A binder for this site had to match a chemically mixed surface, where greasy side chains sat beside charged groups and exposed backbone, much of it on loops. The target was a type III secretion system SseB-like protein from Micromonosporaceae, and the binder was an 89-residue miniprotein.

Target sequence: MPALPDPRTFGSAVPPLLDLTGFGPADNEDRAAVAAVAAEPGAVALWRSWRLSPASAPERVYVVETRGAPPAFEAEVYAPGEALPASTRAARNAGALLWTAHPVRPIRVARVFDSGGGFAAGHPRLGAGERERVAGYLEAGAAVLGTEGRLPDVVEPGRGEVVPMSYRTDGQWLWTESVGYYLRAYGLAPEPDLLAHVLAAGERPVVDAAGEHRALAVLFGSHALVAQ

Starting binder: GLTVEFVEEELKKQAKIKKEESKEFFKKLKSDDSLPEMILEEVELETKAEKLKDEDGIEFVRGITTATKKYTLGGKPRKIKIRPIQDFY

Predicted starting complex, target first:
Amino acid sequence: MPALPDPRTFGSAVPPLLDLTGFGPADNEDRAAVAAVAAEPGAVALWRSWRLSPASAPERVYVVETRGAPPAFEAEVYAPGEALPASTRAARNAGALLWTAHPVRPIRVARVFDSGGGFAAGHPRLGAGERERVAGYLEAGAAVLGTEGRLPDVVEPGRGEVVPMSYRTDGQWLWTESVGYYLRAYGLAPEPDLLAHVLAAGERPVVDAAGEHRALAVLFGSHALVAQ
Amino acid sequence: GLTVEFVEEELKKQAKIKKEESKEFFKKLKSDDSLPEMILEEVELETKAEKLKDEDGIEFVRGITTATKKYTLGGKPRKIKIRPIQDFY
């Protein structure tokens, strides 16, 4: 019988997310699954999860998103846009992302402020047209983690706790809704690299389940320290 | 099947491990100065579980972890609560 997997390495986390894209497979079974899925036209992403049982070793479960044929190995399969059985969605969400068809680059996390928790006097501001375009893009990002509560407005503290903090992503960047709040309220530009990214990216962010998974894994720091 | 007690114990193991990894991760991030202004300083985790049925009538256990994240914003300590959910079948 295979040894029980180490929860820290194989998708047993709180939050239960692990991003193993860009790293070698954890074992031979994962290696074979990645190779098979990566070779198939139309394949989009592969997750491995563990279903736990008090009475037996954890059960390895593969979840595959594909526009093409199901893989030759046992997996729970769905197409992009298809409604998933709740158990399959739970396995995917708690699993390790092993492979995605999209280019894998580190997801960058946008700062809200300059140093010191506020905005420098010379912080760039966007004119009305760019403000609307960039804020619209940021607001259309996939909501990946909702937060309770709001923060004080550091520009006008008398407005109280009105600044939203939920996290959004486009699969390449991760930002809080605070970025869009300060942009809309005061024209305060996102950090330069995020701004350049948004202006180059077009009208709307597009992100799939793999991108959302990777963004959540970044928020919780879940795999980079374990997978070295 | 899975019980609430089994899932709660698993969530506590996961929370302990992730809390230790998060502390190490944030130590590295803090030393770089290039990190986002919403850098996490500490995560406190509280877990609970309940047995439910999904839309297809299949029983599962829902684990809810309340993560209280302590961070610094503009030199002021702050905290925020996040409630990730994990469903166990």
């Amino acid at each position: 019988m295979p040894a029980l997997p180490d929860p820290r390495t194989f998708g047993s986390a709180v939050p239960p997310l692990l991003d193993l894209t860009g790293f070698g497979p954890a074992d031979n079974e994962d290696r074979a699954a990645v190779a098979a899925v990566a070779a198939e036209p139309g394949a989009v992403a592969l997750w491995r999860s563990w279903r736990l049982s008090p009475a037996s070793a954890p059960e390895r479960v593969y979840v595959v998103e594909t526009r093409g044929a199901p893989p030759a190995f046992e997996a729970e399969v769905y197409a992009p846009g298809e409604a998933l059985p709740a158990s399959t969605r739970a396995a995917r969400n708690a699993g390790a992302l092993l492979w995605t068809a999209h280019p894998v680059r580190p997801i960058r996390v946008a700062r809200v402020f300059d140093s010191g928790g506020g905005f420098a006097a010379g912080h760039p501001r966007l004119g009305a047209g760019e403000r609307e375009r960039v804020a619209g893009y940021l607001e259309a990002g996939a909501a990946v983690l909702g937060t309770e509560g709001r923060l004080p407005d550091v520009v006008e503290p008398g407005r109280g706790e009105v600044v939203p903090m939920s996290y959004r992503t486009d699969g390449q960047w991760l930002w809080t809704e605070s970025v869009g709040y300060y942009l809309r309220a005061y024209g305060l530009a996102p950090e330069p690299d995020l701004l350049a990214h948004v202006l180059a990216a077009g009208e709307r962010p597009v992100v799939d389940a793999a991108g959302e998974h990777r963004a959540l894994a970044v928020l919780f720091g879940s795999h980079a320290l374990v997978a070295q | 099947g899975l019980t609430v007690e089994f899932v709660e114990e698993e969530l506590k193991k996961q929370a302990k491990i992730k809390k230790e990894e998060s502390k190490e991760f944030f130590k590295k991030l803090k030393s770089d100065d290039s990190l986002p202004e919403m850098i996490l300083e500490e995560v406190e985790l509280e877990t609970k579980a309940e047995k439910l049925k999904d839309e297809d009538g299949i029983e599962f256990v829902r684990g809810i972890t309340t993560a209280t994240k302590k961070y610094t914003l503009g030199g002021k300590p702050r905290k925020i609560k996040i409630r990730p959910i994990q469903d166990f079948y």

All structures were modelled and all binding effects predicted from them, with nothing measured. Each candidate was built on and compared with the parent sequence, meaning the best design up to that point.

## Candidate 1: Thr65Ile

With Thr65Ile, the binder was predicted to grip the target better, and the mutation was kept. Both side chains, on the second strand, only grazed target Val14, so local contacts did not explain the gain. The pose shifted, however: binder Asp33 and Ser34 formed backbone hydrogen bonds with target Gly116 and Gly117, while binder Lys81 lost one to target Glu148.

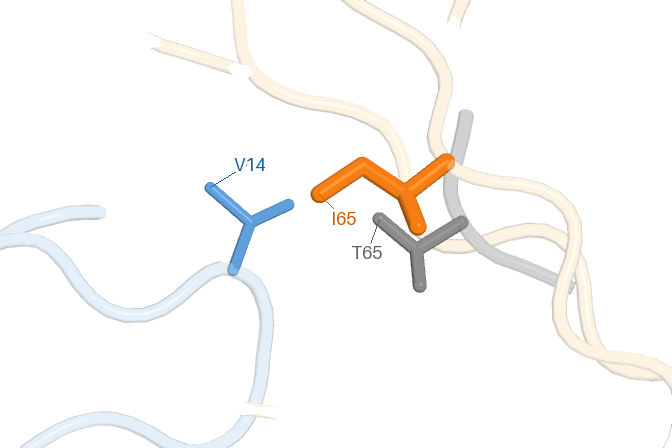
Thr65Ile beside target Val14, with the old side chain gray, the new one orange and the target blue. These views use one predicted model apiece and draw its polar contacts as dashes; the discussion ignores those that don't recur across predictions.

## Candidate 2: Asp33Leu

From what the model said, Asp33Leu likely enhanced binding, and it joined the parent sequence. At the end of the first helix, aspartate's backbone bond to target Gly116 gave way to leucine packing against target Val112 and Leu151. The pose moved again, bringing binder Phe25 onto target Leu145 and Tyr167. This hydrophobic patch probably suited leucine because burying a carboxylate is costly.

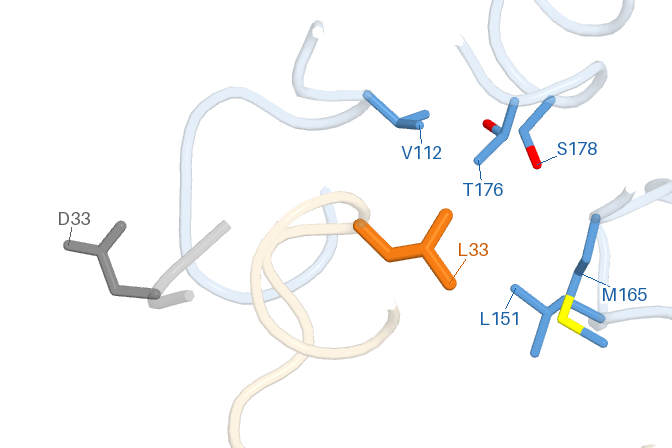
Asp33Leu among target Val112, Leu151 and Met165, with the old binder laid onto the new pose.

## Candidate 3: Asp54Tyr

Asp54Tyr was computed to be strongly unfavorable against this target and was dropped. The first-strand aspartate had rested on target Ala86, but the variant could not be placed reliably. A bulky ring may have been hard to accommodate, though no dependable contacts were available to confirm that.

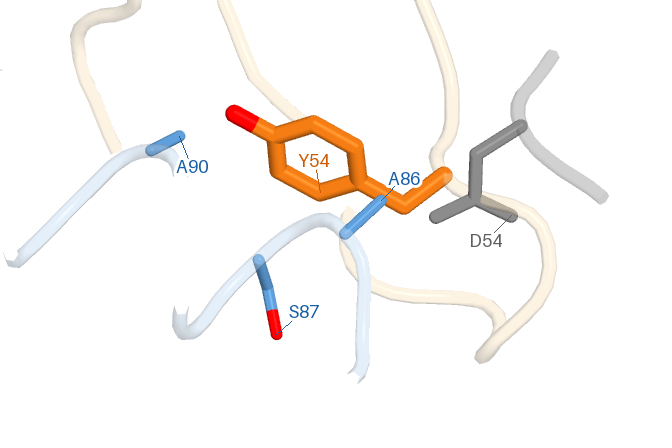
Asp54Tyr with target Ala86, Ser87 and Ala90.

## Candidate 4: Arg78Leu + Tyr89Asn

Basically, Arg78Leu + Tyr89Asn pushed predicted binding far downward, and neither was kept. Binder Arg78 had lain against target Pro152 and formed a salt bridge with Glu161, while binder Tyr89 had covered target Ala86, Ser87 and Ala90. No trustworthy pose emerged. Losing the charge, the ring or both could have been responsible.

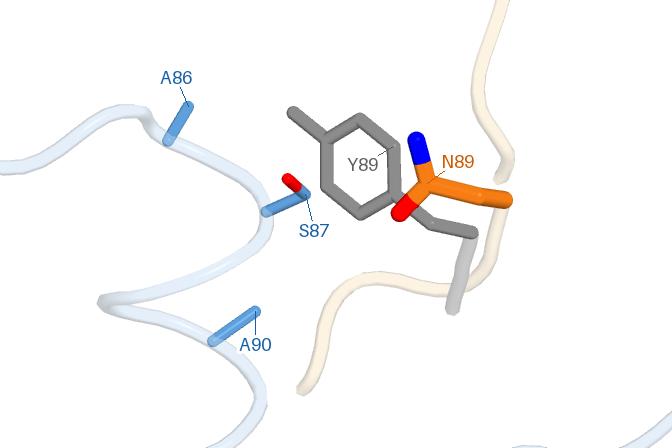
Tyr89Asn laid onto the earlier design's pose, near target Ala86, Ser87 and Ala90.

## Candidate 5: Ile80His

Computed against the parent sequence, Ile80His came out flat for binding and was not adopted. On the third strand, histidine leaned on target Thr147 and Met165 just as isoleucine had, suggesting that this spot tolerated some polarity as long as it was filled.

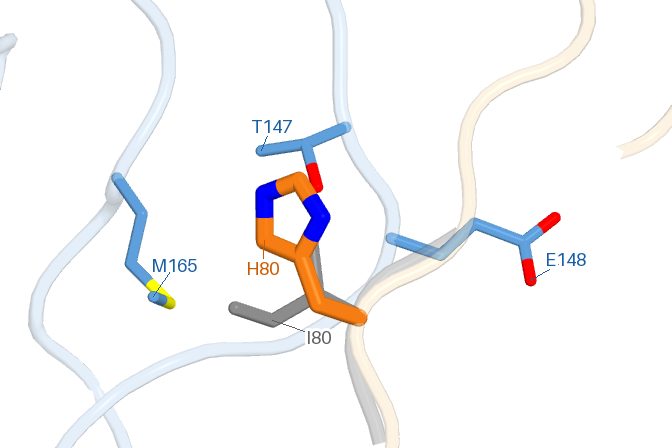
Ile80His beside target Thr147, Glu148 and Met165.

## Candidate 6: Asp32Asn + Ser34Asn

The predicted outcome for Asp32Asn + Ser34Asn was a gain over the parent sequence, and both were carried forward. Binder Asn32 retained aspartate's contacts with target Val109, Val112 and Tyr167. In the following loop, Asn34 traded serine's backbone bond to target Gly117 for packing on Arg111 and hydrogen bonds to the backbone of Phe113 and Asp114. Binder Leu33 also gained packing and a backbone bond with target Phe113. An amide suits exposed backbone because it both donates and accepts hydrogen bonds, but neither mutation was tested alone.

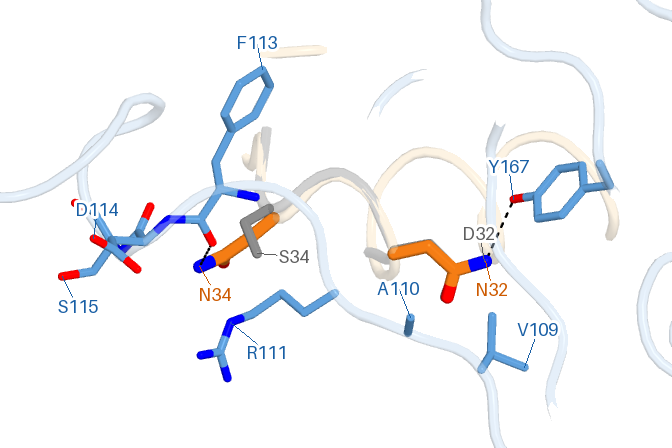
Asp32Asn + Ser34Asn with target Val109, Arg111, Phe113, Asp114 and Tyr167.

## Candidate 7: Glu10Asp

With Glu10Asp, the modelled grip stayed about the same, so glutamate remained. The shorter helix residue still touched target Leu52 and added hydrogen bonds to target Ser12 and the Ala13 backbone. Such bonds may merely have replaced ones made with water.

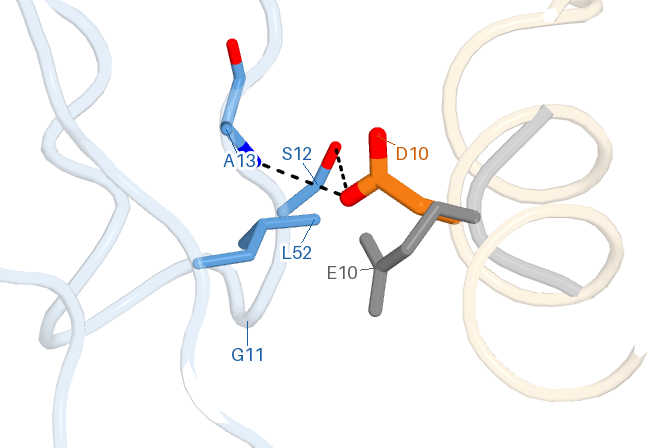
Glu10Asp near target Ser12, Ala13 and Leu52.

## Candidate 8: Asp87Tyr

According to the model, Asp87Tyr likely diminished binding sharply, and it was discarded. The fourth-strand aspartate had only brushed target Ala90, whereas tyrosine reached target Val14. Elsewhere, binder Leu33 lost its backbone bond to target Phe113, and binder Asn34 left target Arg111. Accommodating the ring may have disturbed more valuable contacts.

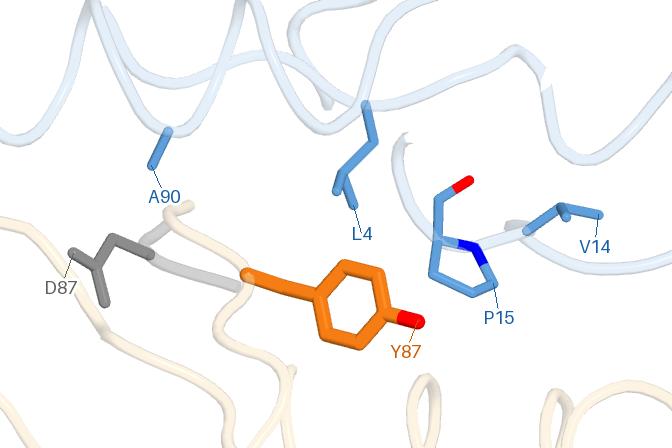
Asp87Tyr with target Val14, Pro15 and Ala90.

## Candidate 9: Asp54Glu

Asp54Glu had essentially no predicted effect against this target and was left out. Glutamate made no lasting contact, but binder Glu55, Asp56 and Phe60 took over at target Ala86. Given the tyrosine result, modest bulk or negative charge perhaps mattered more here than the contact itself.

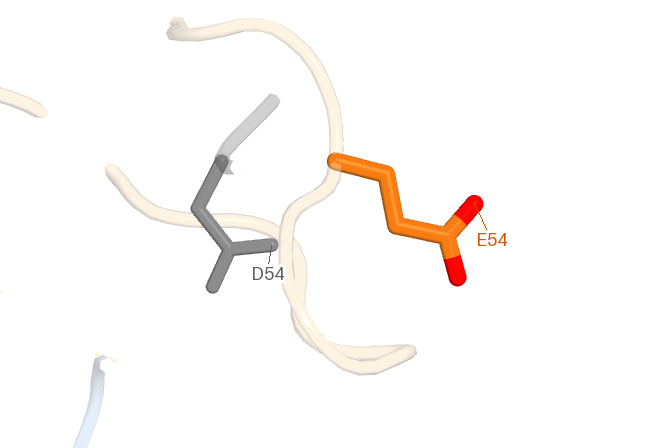
Asp54Glu with the old binder laid onto the new pose and no target residue close enough to draw.

## Candidate 10: Lys16His

Basically, Lys16His moved predicted binding nowhere, and lysine stayed. Neither side chain at this first-helix position engaged the target consistently, which fit the neutral result.

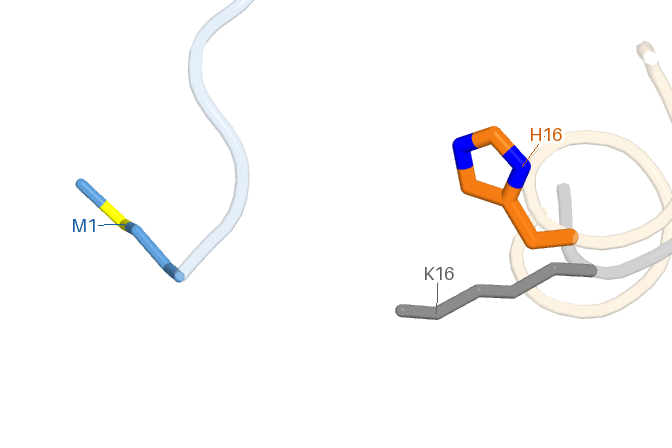
Lys16His with target Met1.

## Candidate 11: Ile17Glu + Tyr71Leu

Computed against the parent sequence, Ile17Glu + Tyr71Leu was strongly negative for binding and was rejected. Binder Ile17 had skimmed target Leu225, and binder Tyr71 had skimmed target Leu151 and Met165. Neither replacement held a contact, and binder Leu33 let go of target Phe113. The original residues may have supported the binder's own fold, but their effects could not be separated.

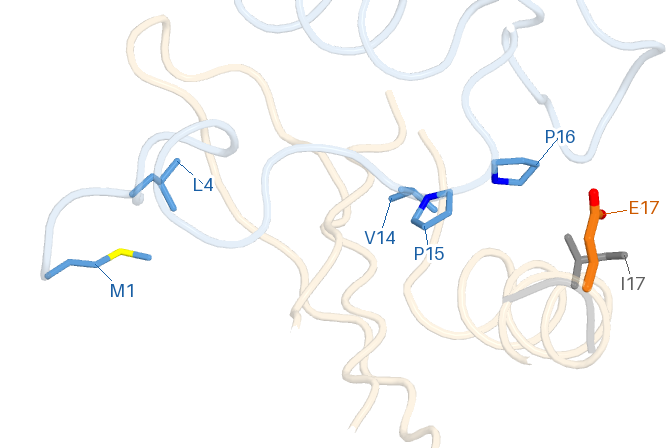
Ile17Glu with target Val14, Pro15 and Pro16.

## Candidate 12: Lys13Asn + Leu73Glu

The predicted outcome for Lys13Asn + Leu73Glu was a loss, so the parent sequence stood. Binder position 13 had no stable contact either way, while position 73 lost a faint touch on target Leu151. Binder Leu33 and Asn34 both lost hydrogen bonds to target Phe113. A charge near the hydrophobic patch was a plausible cause, though it was never isolated.

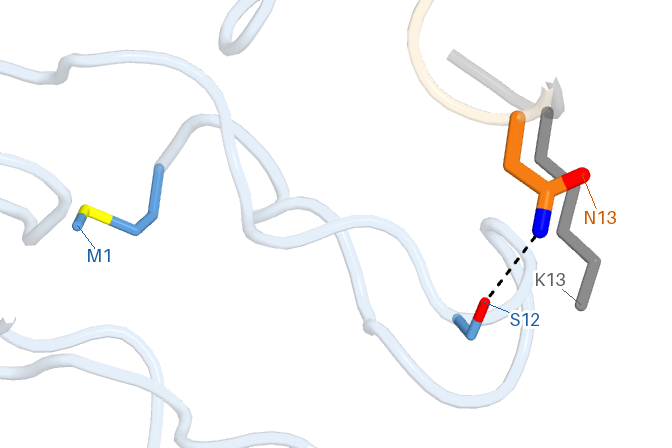
Lys13Asn with target Met1 and Ser12.

## Candidate 13: Asn34Tyr

With Asn34Tyr, the binder was expected to grip worse, and asparagine was retained. Tyrosine lay against target Arg111, Asp114 and Ser115 but gave up the hydrogen bonds to the Phe113 and Asp114 backbone. Added bulk apparently could not replace well-placed polar bonds.

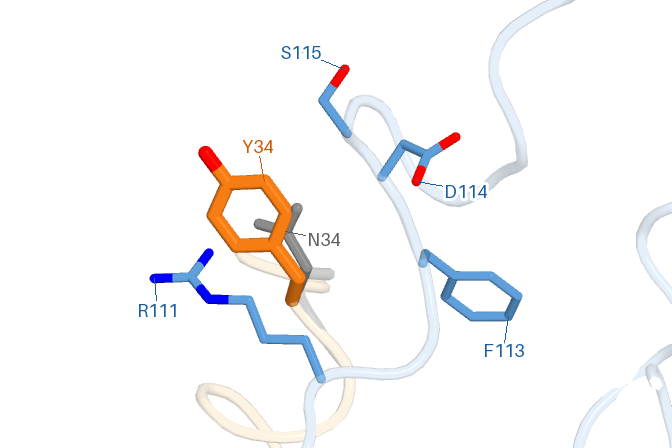
Asn34Tyr beside target Arg111, Phe113, Asp114 and Ser115.

## Candidate 14: Lys18Phe

From what the model said, Lys18Phe likely weakened binding, and it was set aside. The helix lysine had hovered at the edge of target Ala13, Pro15 and Pro16, while phenylalanine settled on target Pro15 and Phe220. Binder Glu21 lost its packing on target Phe220, as did binder Lys28 on target Val218 and Leu219, so the ring seemed to displace useful contacts.

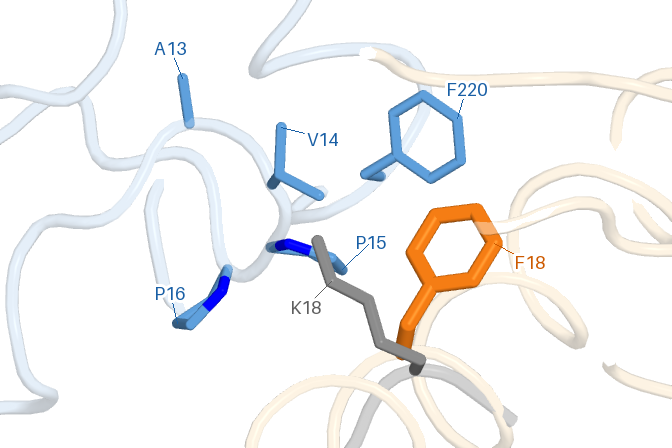
Lys18Phe with target Ala13, Pro15, Pro16 and Phe220.

## Candidate 15: Glu24Met

Glu24Met was computed to be neutral against this target and was not kept. Glutamate, on the first helix, had made only glancing contact with target Leu219 and Phe220. Methionine rested on target Gly221, which probably offered little surface to bury.

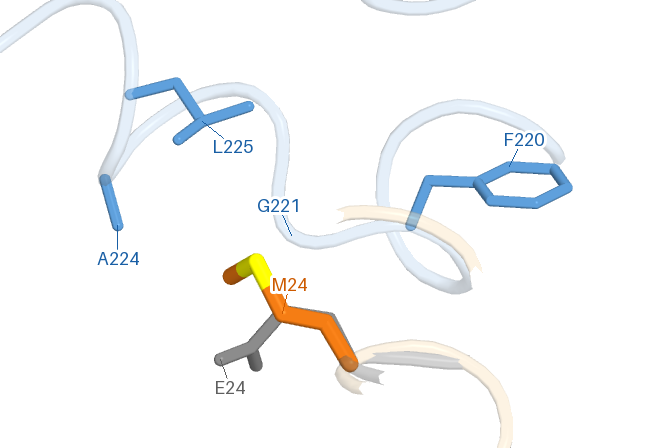
Glu24Met near target Phe220, Gly221 and Leu225.

## Candidate 16: Leu35Pro

Basically, Leu35Pro drove predicted binding steeply downward, and leucine stayed. This loop residue had nestled against target Phe113 and Gly117, whereas proline held no contact. Binder Asn32 also lost target Val109 and its bond to Tyr167, and binder Leu33 lost target Val112. Proline restricts the backbone and lacks an amide hydrogen, so it may have distorted the whole segment.

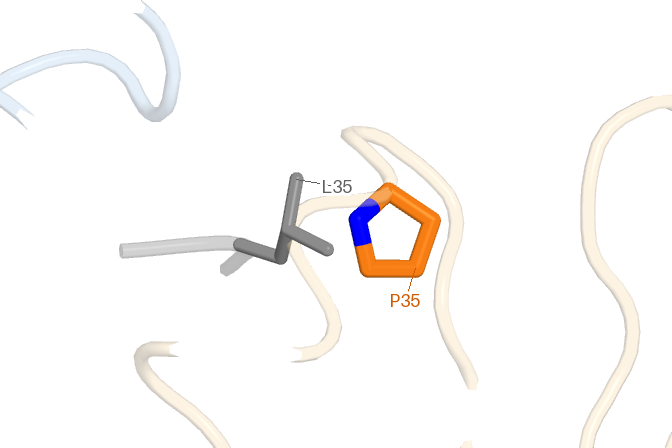
Leu35Pro with the old binder laid onto the new pose and no target residue near enough to show.

## Candidate 17: Glu24Asn + Leu33Phe

Computed against the parent sequence, Glu24Asn + Leu33Phe was flat for binding, and neither was adopted. Binder Asn24 hydrogen-bonded to the backbone of target Phe220. Binder Phe33 kept leucine's packing partners and added target Met165, Thr176 and Ser178, but lacked the backbone bond to Phe113. The patch apparently had room for a ring, although gains and losses may have cancelled.

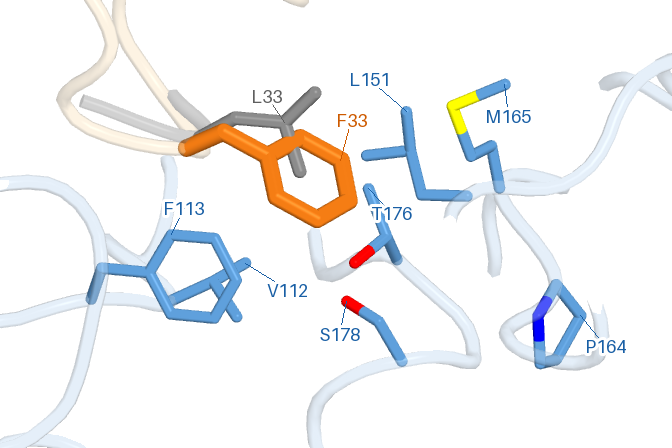
Leu33Phe among target Val112, Phe113, Leu151, Met165, Thr176 and Ser178.

## The resulting design

The best design carried Asp32Asn + Asp33Leu + Ser34Asn + Thr65Ile. It was predicted to bind far better than the start, with a confidently modelled interface.

Final binder: GLTVEFVEEELKKQAKIKKEESKEFFKKLKSNLNLPEMILEEVELETKAEKLKDEDGIEFVRGIITATKKYTLGGKPRKIKIRPIQDFY

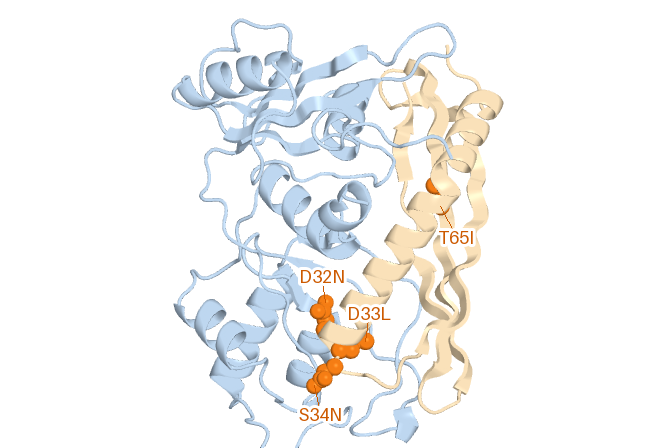
The whole final complex, with the target pale blue, the binder pale orange and side chains that differ from the start as orange spheres.

The predictions favored a close fit between binder positions 32 to 35 and the target loop around Phe113. That meant a hydrogen-bonding residue at 32, a hydrophobic one at 33, a compact amide at 34 and leucine at 35, with isoleucine preferred to threonine at 65. Around that segment, binder Phe25, Leu29, Ile80 and Ile82 supplied nonpolar packing, Phe6 and Tyr89 added aromatic contacts, and Arg78 and Arg83 paired with target glutamates, though most of these were never varied alone.

The predictions disfavored proline at 35 and new aromatic rings at 18, 34, 54 and 87. They also went against replacing Arg78 and Tyr89 together, and against the paired mutations that put glutamate in place of Ile17 or Leu73. Overall, they favored preserving the packing and hydrogen bonds around target Phe113 over adding contacts elsewhere.